Target, dihydrofolate reductase from Actinomycetes: MRTLTYFVAVSIDGYACGPDNSHDFYEAPDPGGELGDNGQFHVDEYPELLPTVARAHLGLDVPNKHFDTMLQGRGSYQVALDEGVTSPYDHMRQIVFSHSLPTDVDPNVTVVATDPLETVRELKKEESPLGIVTVGGPAMAGYLLPEIDELVIKRYPVVAGHGRPLFEGAAFAPARFERLSSTTFRGGADYTLFRRRVPTAA

Starting minibinder, 72 residues: LLKQLAHAAAKTGFGGALELYKSIAKDFGITDDKEIDKLYKKNLKEFTDDLNKFSKKAKNGEFDDDEDVFDD

Backbone model:
Amino acid sequence: MRTLTYFVAVSIDGYACGPDNSHDFYEAPDPGGELGDNGQFHVDEYPELLPTVARAHLGLDVPNKHFDTMLQGRGSYQVALDEGVTSPYDHMRQIVFSHSLPTDVDPNVTVVATDPLETVRELKKEESPLGIVTVGGPAMAGYLLPEIDELVIKRYPVVAGHGRPLFEGAAFAPARFERLSSTTFRGGADYTLFRRRVPTAA
Amino acid sequence: LLKQLAHAAAKTGFGGALELYKSIAKDFGITDDKEIDKLYKKNLKEFTDDLNKFSKKAKNGEFDDDEDVFDD
């Protein structure tokens, strides 16, 4: 079965964004003046997680490396719609959870008004060499936590003090993850890949 | 496009996001770096304000056919 990955930026103290959904305090100074080593790592390792407009500007015409399907909430998708863009990640299958969006917004976008957990379970049964990703939605991540197999955690060298936790609304139920890799950058951020631990057969 | 790029950068923590934003803004004919910096910050605030509208309605415990349950 293919994997669901939560790809998210976080403060030192475990917050995905501010209590009013501010995200601007996670920008680390990048001394490079261009993408820098952090930005270049994202382009090299997760090219599918750049919007189509950014890929076009960079001349980036490479296959997806990790994911072929992106999950989004209505709020994140609406940002693109407000600019007249119906398929912001046209190189990916895009699934938007909404009770109010029309189902025919774009042939590459599926609007789902039903339970996101059931949708994830069905997507995992599909045959594909690539996985499913959800980006930066702490309420959705909290709801999907039972189905999250991997985490890509981008930690920035900032303390928020308060904010929305990475798995907002989740019950206290410790789940064990194994660290698979960690990559650090000049500006003090790092990327760490975690995988949910699977019980070992006796 | 520029608003969507700022939003994607904020949510994924994409390093060098402002420099990429500047490069794309110049393709649209916006060449003054100070104006681009202001536009980037404005786009991030607009994203934040939009999310707060959805979150406010959810916190009040009121949902109707026009409101979504899982907003980011």

The target site includes a polar loop (D20 to D24), hydrophobic residues such as L35, L50 and V53, a helix spanning R74 to E83, and the surface around P116 and Y143. Every structure and outcome here is computed, not measured.

Each design mutates the template, meaning the best binder so far, initially the starting sequence. Mutations always belong to the binder.

## Design 1

The starting binder has no reliable pose, so the partners of Y40 and F70 are unknown. Is Y40R/F70N predicted to be a poorer binder than the template?

Prediction: Yes, a poorer binder. The pose remains uncertain, leaving no contacts to explain the decline. The template stays.

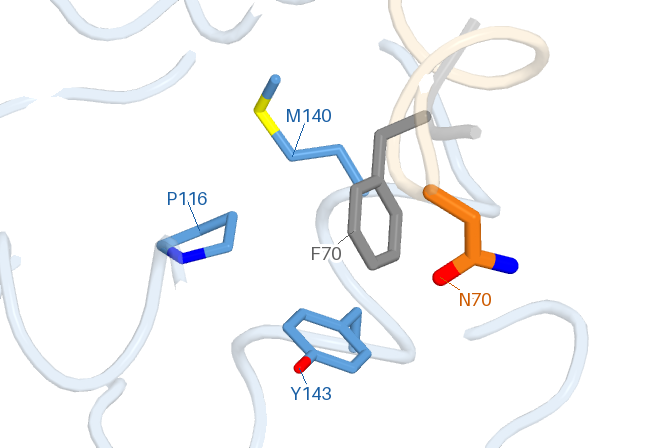
F70N near target P116, M140 and Y143, with the old side chain gray, the new one orange and target residues blue. Only one of the repeated predictions is pictured each time, with dashes for its possible hydrogen bonds; a bond that most other predictions lack is treated as absent in the text.

## Design 2

Binder L2 and F47 also lack known partners. Claim: L2F/F47L and the template are predicted to bind about equally. True or false?

Prediction: True, about equally. The binder still cannot be placed with confidence, and neither mutation is kept.

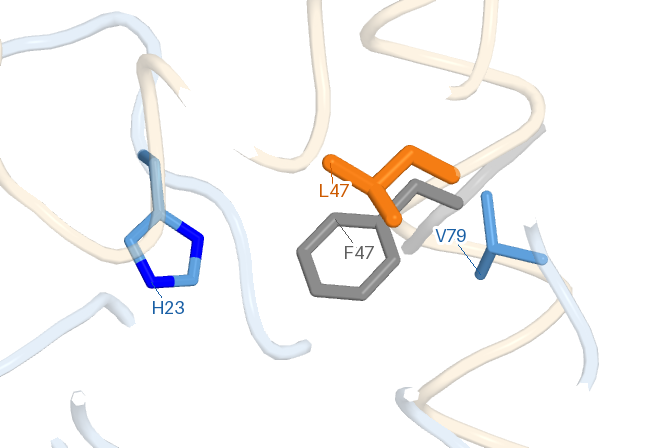
F47L near target H23 and V79.

## Design 3

No contacts can be assigned to binder F47 or T48. Would F47Y/T48I be expected to mature affinity?

Prediction: No, modelled affinity stays flat. Placement is again unresolved, and the template stands.

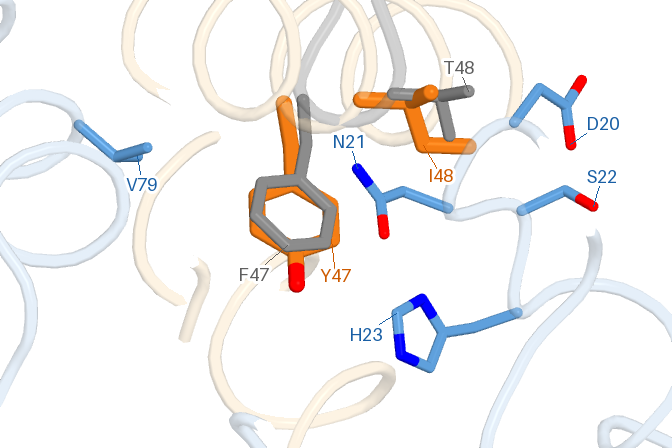
F47Y/T48I with target D20 to H23 and V79.

## Design 4

What binder loop residues D68 and F70 touch is unclear. Is D68E/F70L modelled as a poorer binder than the template?

Prediction: Yes, a poorer binder, and it is dropped. There is no dependable pose to inspect. Both designs replacing F70 decline, suggesting that its aromatic ring matters, although each carries a second mutation.

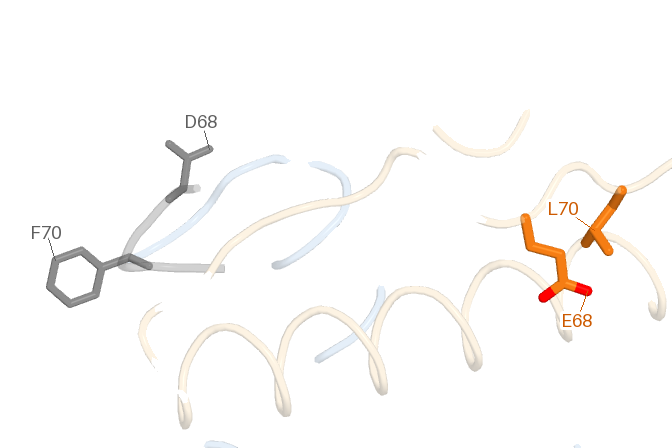
D68E/F70L, with the old binder laid onto the new pose.

## Design 5

Binder G13, in a loop, and T48, in helix 3, have no established contacts. Claim: G13Q/T48N matches the template in predicted binding. True or false?

Prediction: True, they bind about equally. A pose does emerge: Q13 lies against target A9, H23 and Y26, with a backbone hydrogen bond to Y156, while N48 bonds to the backbone of target N21. These contacts bring no clear advantage, so the template stays.

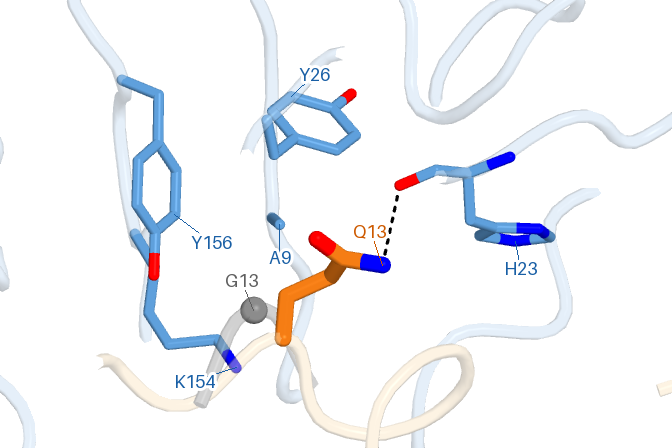
G13Q among target A9, H23, Y26, K154 and Y156.

## Design 6

V69 and D72 sit in the binder's tail, their partners undetermined. Would V69D/D72N count as affinity-maturing in the model?

Prediction: No, computed affinity stays flat. Moving a negative charge along the tail yields no reliable pose, and the pair is set aside.

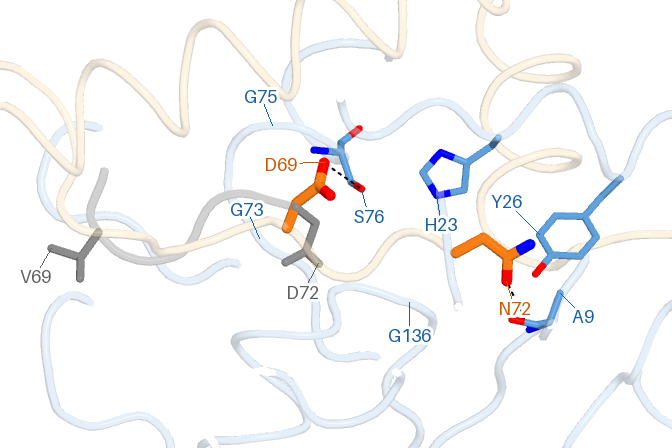
V69D/D72N near target H23, G75, S76 and G136, with the old binder laid onto the new pose.

## Design 7

L1 begins the binder and F47 lies in helix 3, neither with known contacts. Is L1M/F47S predicted to be a poorer binder than the template?

Prediction: No, it is a far better binder and becomes the template. M1 meets target V53 and V85, its backbone bonding to E83, and S47 rests against target V79. Serine may fit where the bulkier phenylalanine, leucine and tyrosine do not, but its effect cannot be separated from that of M1.

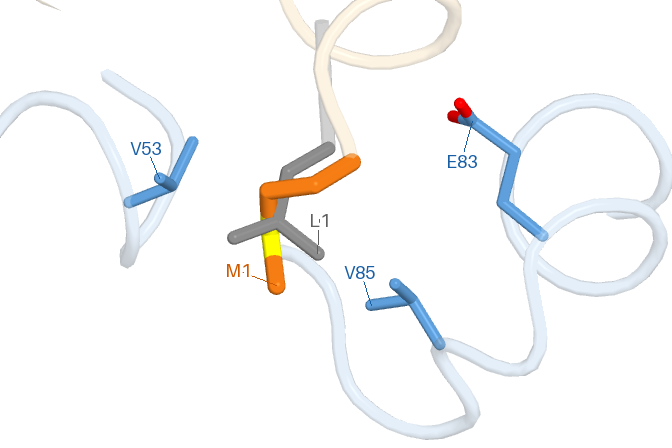
L1M with target V53, E83 and V85.

## Design 8

Binder I24, in helix 2, sits against target A54 and H57, while D65 grazes target H99. Claim: I24S/D65A and the template have similar predicted affinity. True or false?

Prediction: False; the variant binds far worse and is discarded. It loses its reliable pose. Small, polar serine probably cannot replace the hydrophobic packing of isoleucine, though D65A may contribute.

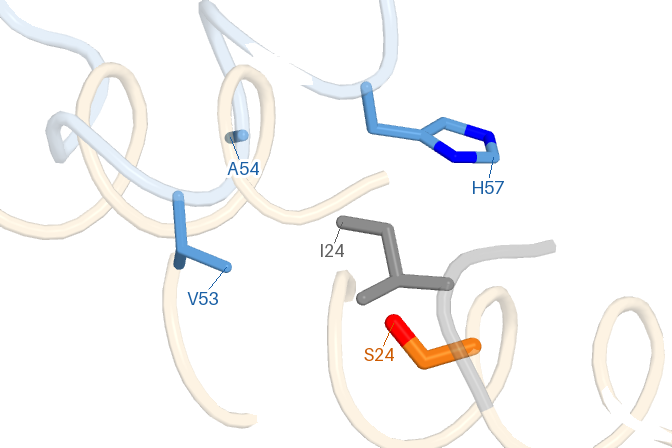
I24S laid onto the template's pose, near target V53, A54 and H57.

## Design 9

Binder loop residue G16 brushes target L35, and F54 covers target R74, G75 and Q78. Would G16Y/F54H be expected to mature affinity?

Prediction: No, it sharply erodes modelled affinity, and the template stays. Y16 reaches target L35, G39 and L50, while H54 touches target Q78 and bonds to D82. However, binder L2, K3 and Q4 lose their respective contacts with target E83, V79 and P88. Accommodating the new side chains may displace helix 1.

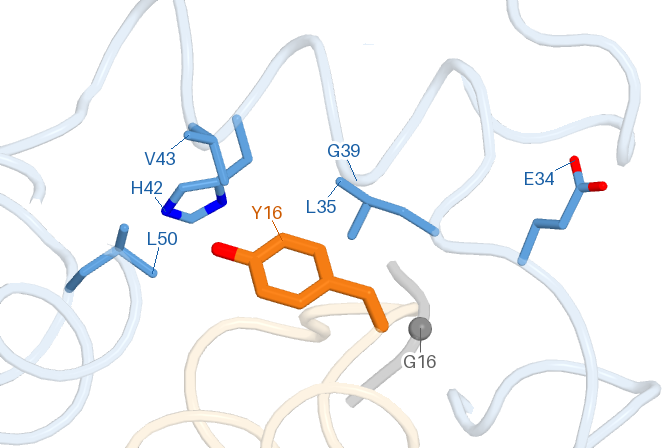
G16Y among target L35, G39, H42 and L50.

## Design 10

Binder K11, in helix 1, contacts target H23, V135 and G136 and hydrogen-bonds to S76. Binder E62 has no consistent partner. Is K11I/E62D modelled as a poorer binder than the template?

Prediction: No, an equivalent binder, which is not adopted. I11 keeps only target H23, D62 stays unengaged, and binder E67 picks up target H99. The lysine's other contacts seem either dispensable or compensated for.

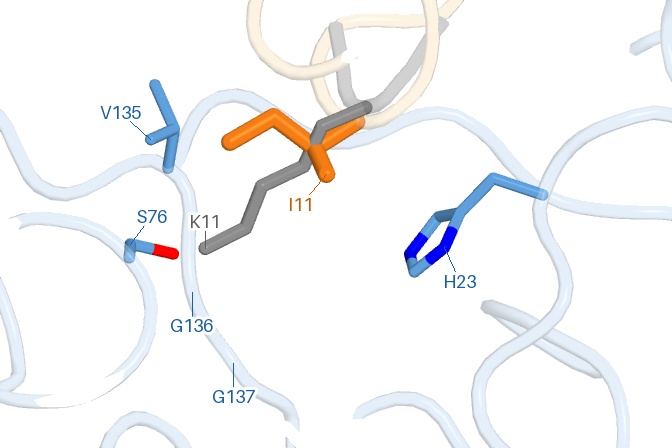
K11I with target H23, S76, V135 and G136.

## Design 11

Binder D50, in helix 3, lies near the like charge of target D82, and D68 makes no lasting contact. Claim: D50I/D68F and the template are predicted to bind about equally. True or false?

Prediction: False; the variant binds better and becomes the template. I50 packs against target Q78, V79 and D82, and F68 against target D115, P116 and Y143. Binder L51 also meets target N21, F70 forms a backbone hydrogen bond with target G75, and D71 gains a salt bridge to target R164. Relieved repulsion and added hydrophobic burial could both help.

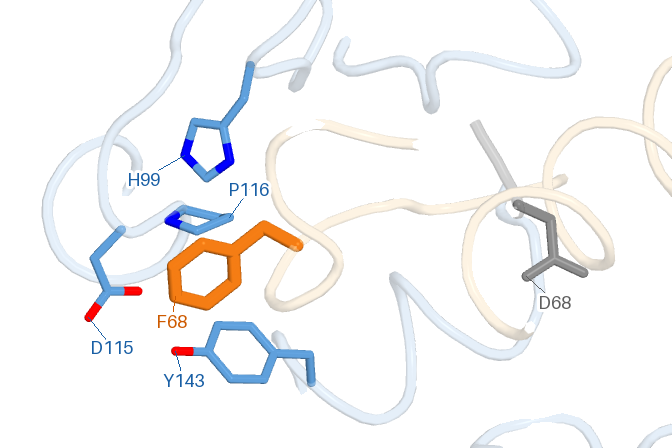
D68F near target H99, D115, P116 and Y143, with the old binder laid onto the new pose.

## Design 12

Binder K11 still engages target H23, S76, V135 and G136, while A17, in helix 2, skims target E27. Would K11S/A17N count as affinity-maturing in the model?

Prediction: No, it greatly erodes computed affinity and is dropped. S11 retains only target H23, and N17 hardly reaches target E27. Binder F68 gains target F97, but G13 loses its backbone bond to target K154, and F14 leaves target L35 and G39. Since K11I sheds the same lysine contacts without an evident cost, disturbance of the binder's G13–F14 loop is the likelier cause.

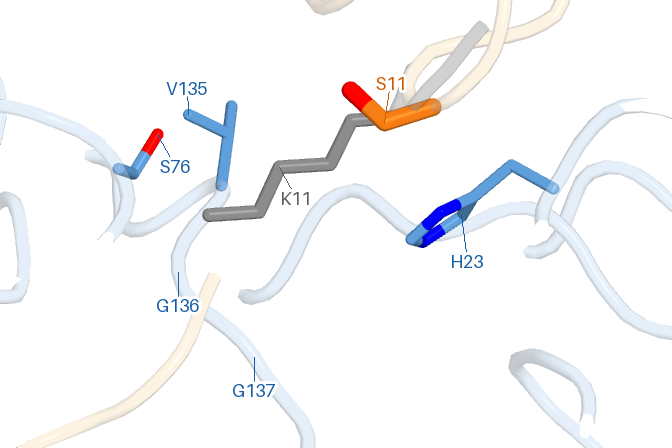
K11S with target H23, S76, V135 and G136.

## Design 13

Binder N52 hydrogen-bonds to target N21 and the D20 backbone, and D71 pairs with target R164. Is N52D/D71N predicted to be a poorer binder than the template?

Prediction: Yes, a poorer binder, so the template stays. D52 only grazes target N21, as N71 does target R164. Binder F68 loses target D115, and D72 its bond to the target G137 backbone. Both swaps plausibly hurt: one puts an acid near target D20, and the other removes a salt bridge.

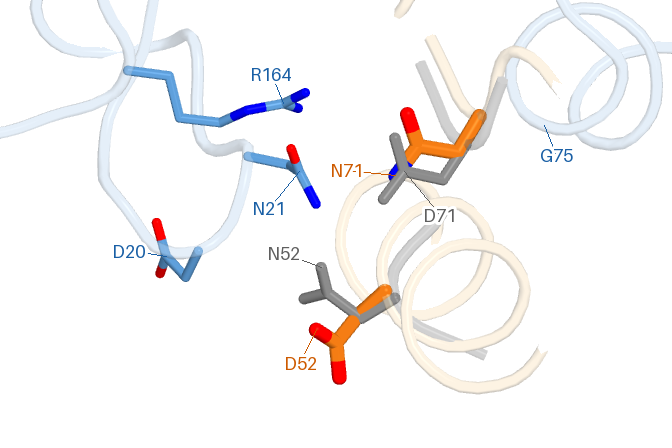
N52D/D71N with target D20, N21, G75 and R164.

## Design 14

Binder K11 again starts against target H23, S76, V135 and G136, with A17 just reaching target E27. Claim: K11Y/A17K matches the template in predicted binding. True or false?

Prediction: False; the variant binds far worse and is discarded. Y11 touches target H23 and G136, K17 meets target E27 and bonds to the Y26 backbone, and binder L20 gains target L35. The bonds from position 11 to target S76 and from F70 to target G75 disappear. These mixed changes do not readily explain so large a drop.

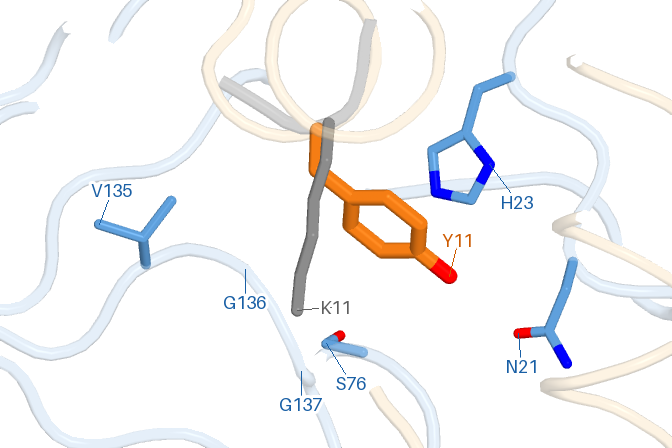
K11Y among target N21, H23, S76 and G136.

## Design 15

Binder E19, in helix 2, rests on target G33 and E34, and I50 on target Q78, V79 and D82. Would E19R/I50L be expected to mature affinity?

Prediction: No, it severely erodes modelled affinity, and the template stands. No trustworthy pose remains to show why. Arginine may fit poorly despite the nearby acid, or leucine's different branching may spoil the packing.

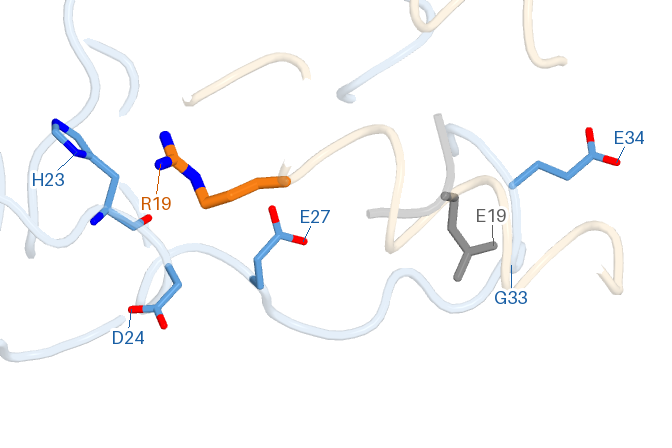
E19R laid onto the template's pose, near target D24, E27, G33 and E34.

## Design 16

Binder A9, in helix 1, has no regular partner, while F54 covers target R74, G75 and Q78. Is A9L/F54I modelled as a poorer binder than the template?

Prediction: No, it is a better binder and becomes the template. L9 lightly touches target L50, and I54 keeps only target G75. Elsewhere, binder F28 meets target V53, and E67 packs against and bonds to target S98. The benefit may come from a resettled interface, with neither mutation's share isolated.

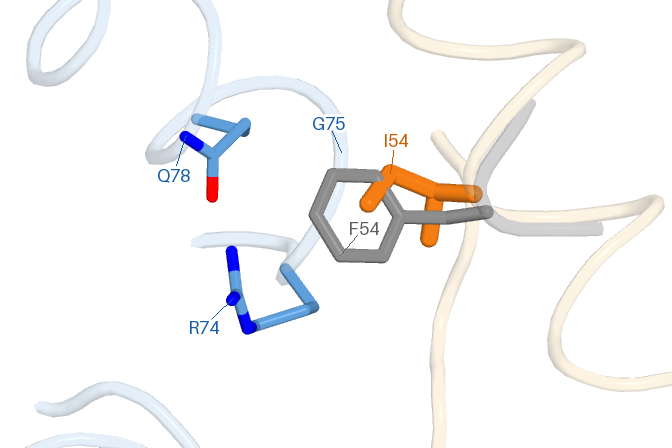
F54I with target R74, G75 and Q78.

## What the target wants

The best design overall carries L1M/A9L/F47S/D50I/F54I/D68F, has a confidently modelled interface, and is predicted to bind far better than the start.

Its sequence: MLKQLAHALAKTGFGGALELYKSIAKDFGITDDKEIDKLYKKNLKESTDILNKISKKAKNGEFDDDEFVFDD

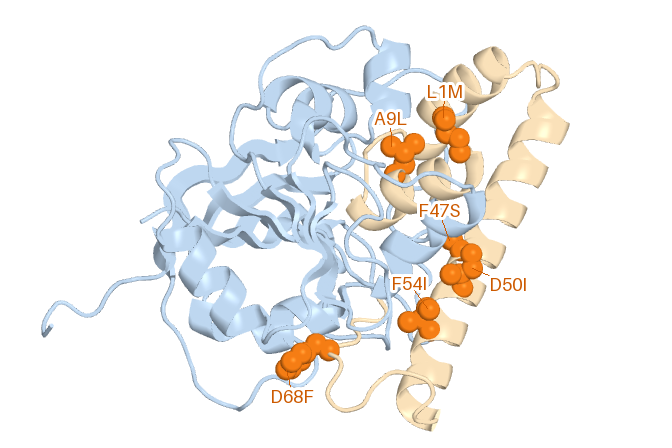
The whole final complex, with the target pale blue, the binder pale orange and side chains that differ from the start as orange spheres.

The predictions favor hydrophobic contacts spread along the binder: M1 at target V53, F14 at target L35 and L50, I24 at target A54 and H57, and aromatic F68 and F70 at target P116 and Y143. Facing the target's R74–E83 helix, they favor a small S47 with aliphatic I50 and I54, the last accompanied by L9.

The favored polar links join the G13 backbone to target K154, neutral N52 to target D20 and N21, and acidic D71 to target R164. Binder position 11 appears to accept lysine or isoleucine.

The predictions argue against an acid at binder position 50 or 52, bulk at 16 or 47, serine at 24, and replacing F70. They also disfavor E19R/I50L and the joint changes tried at K11 and A17. Because every mutation comes in a pair, each single-residue preference remains an inference.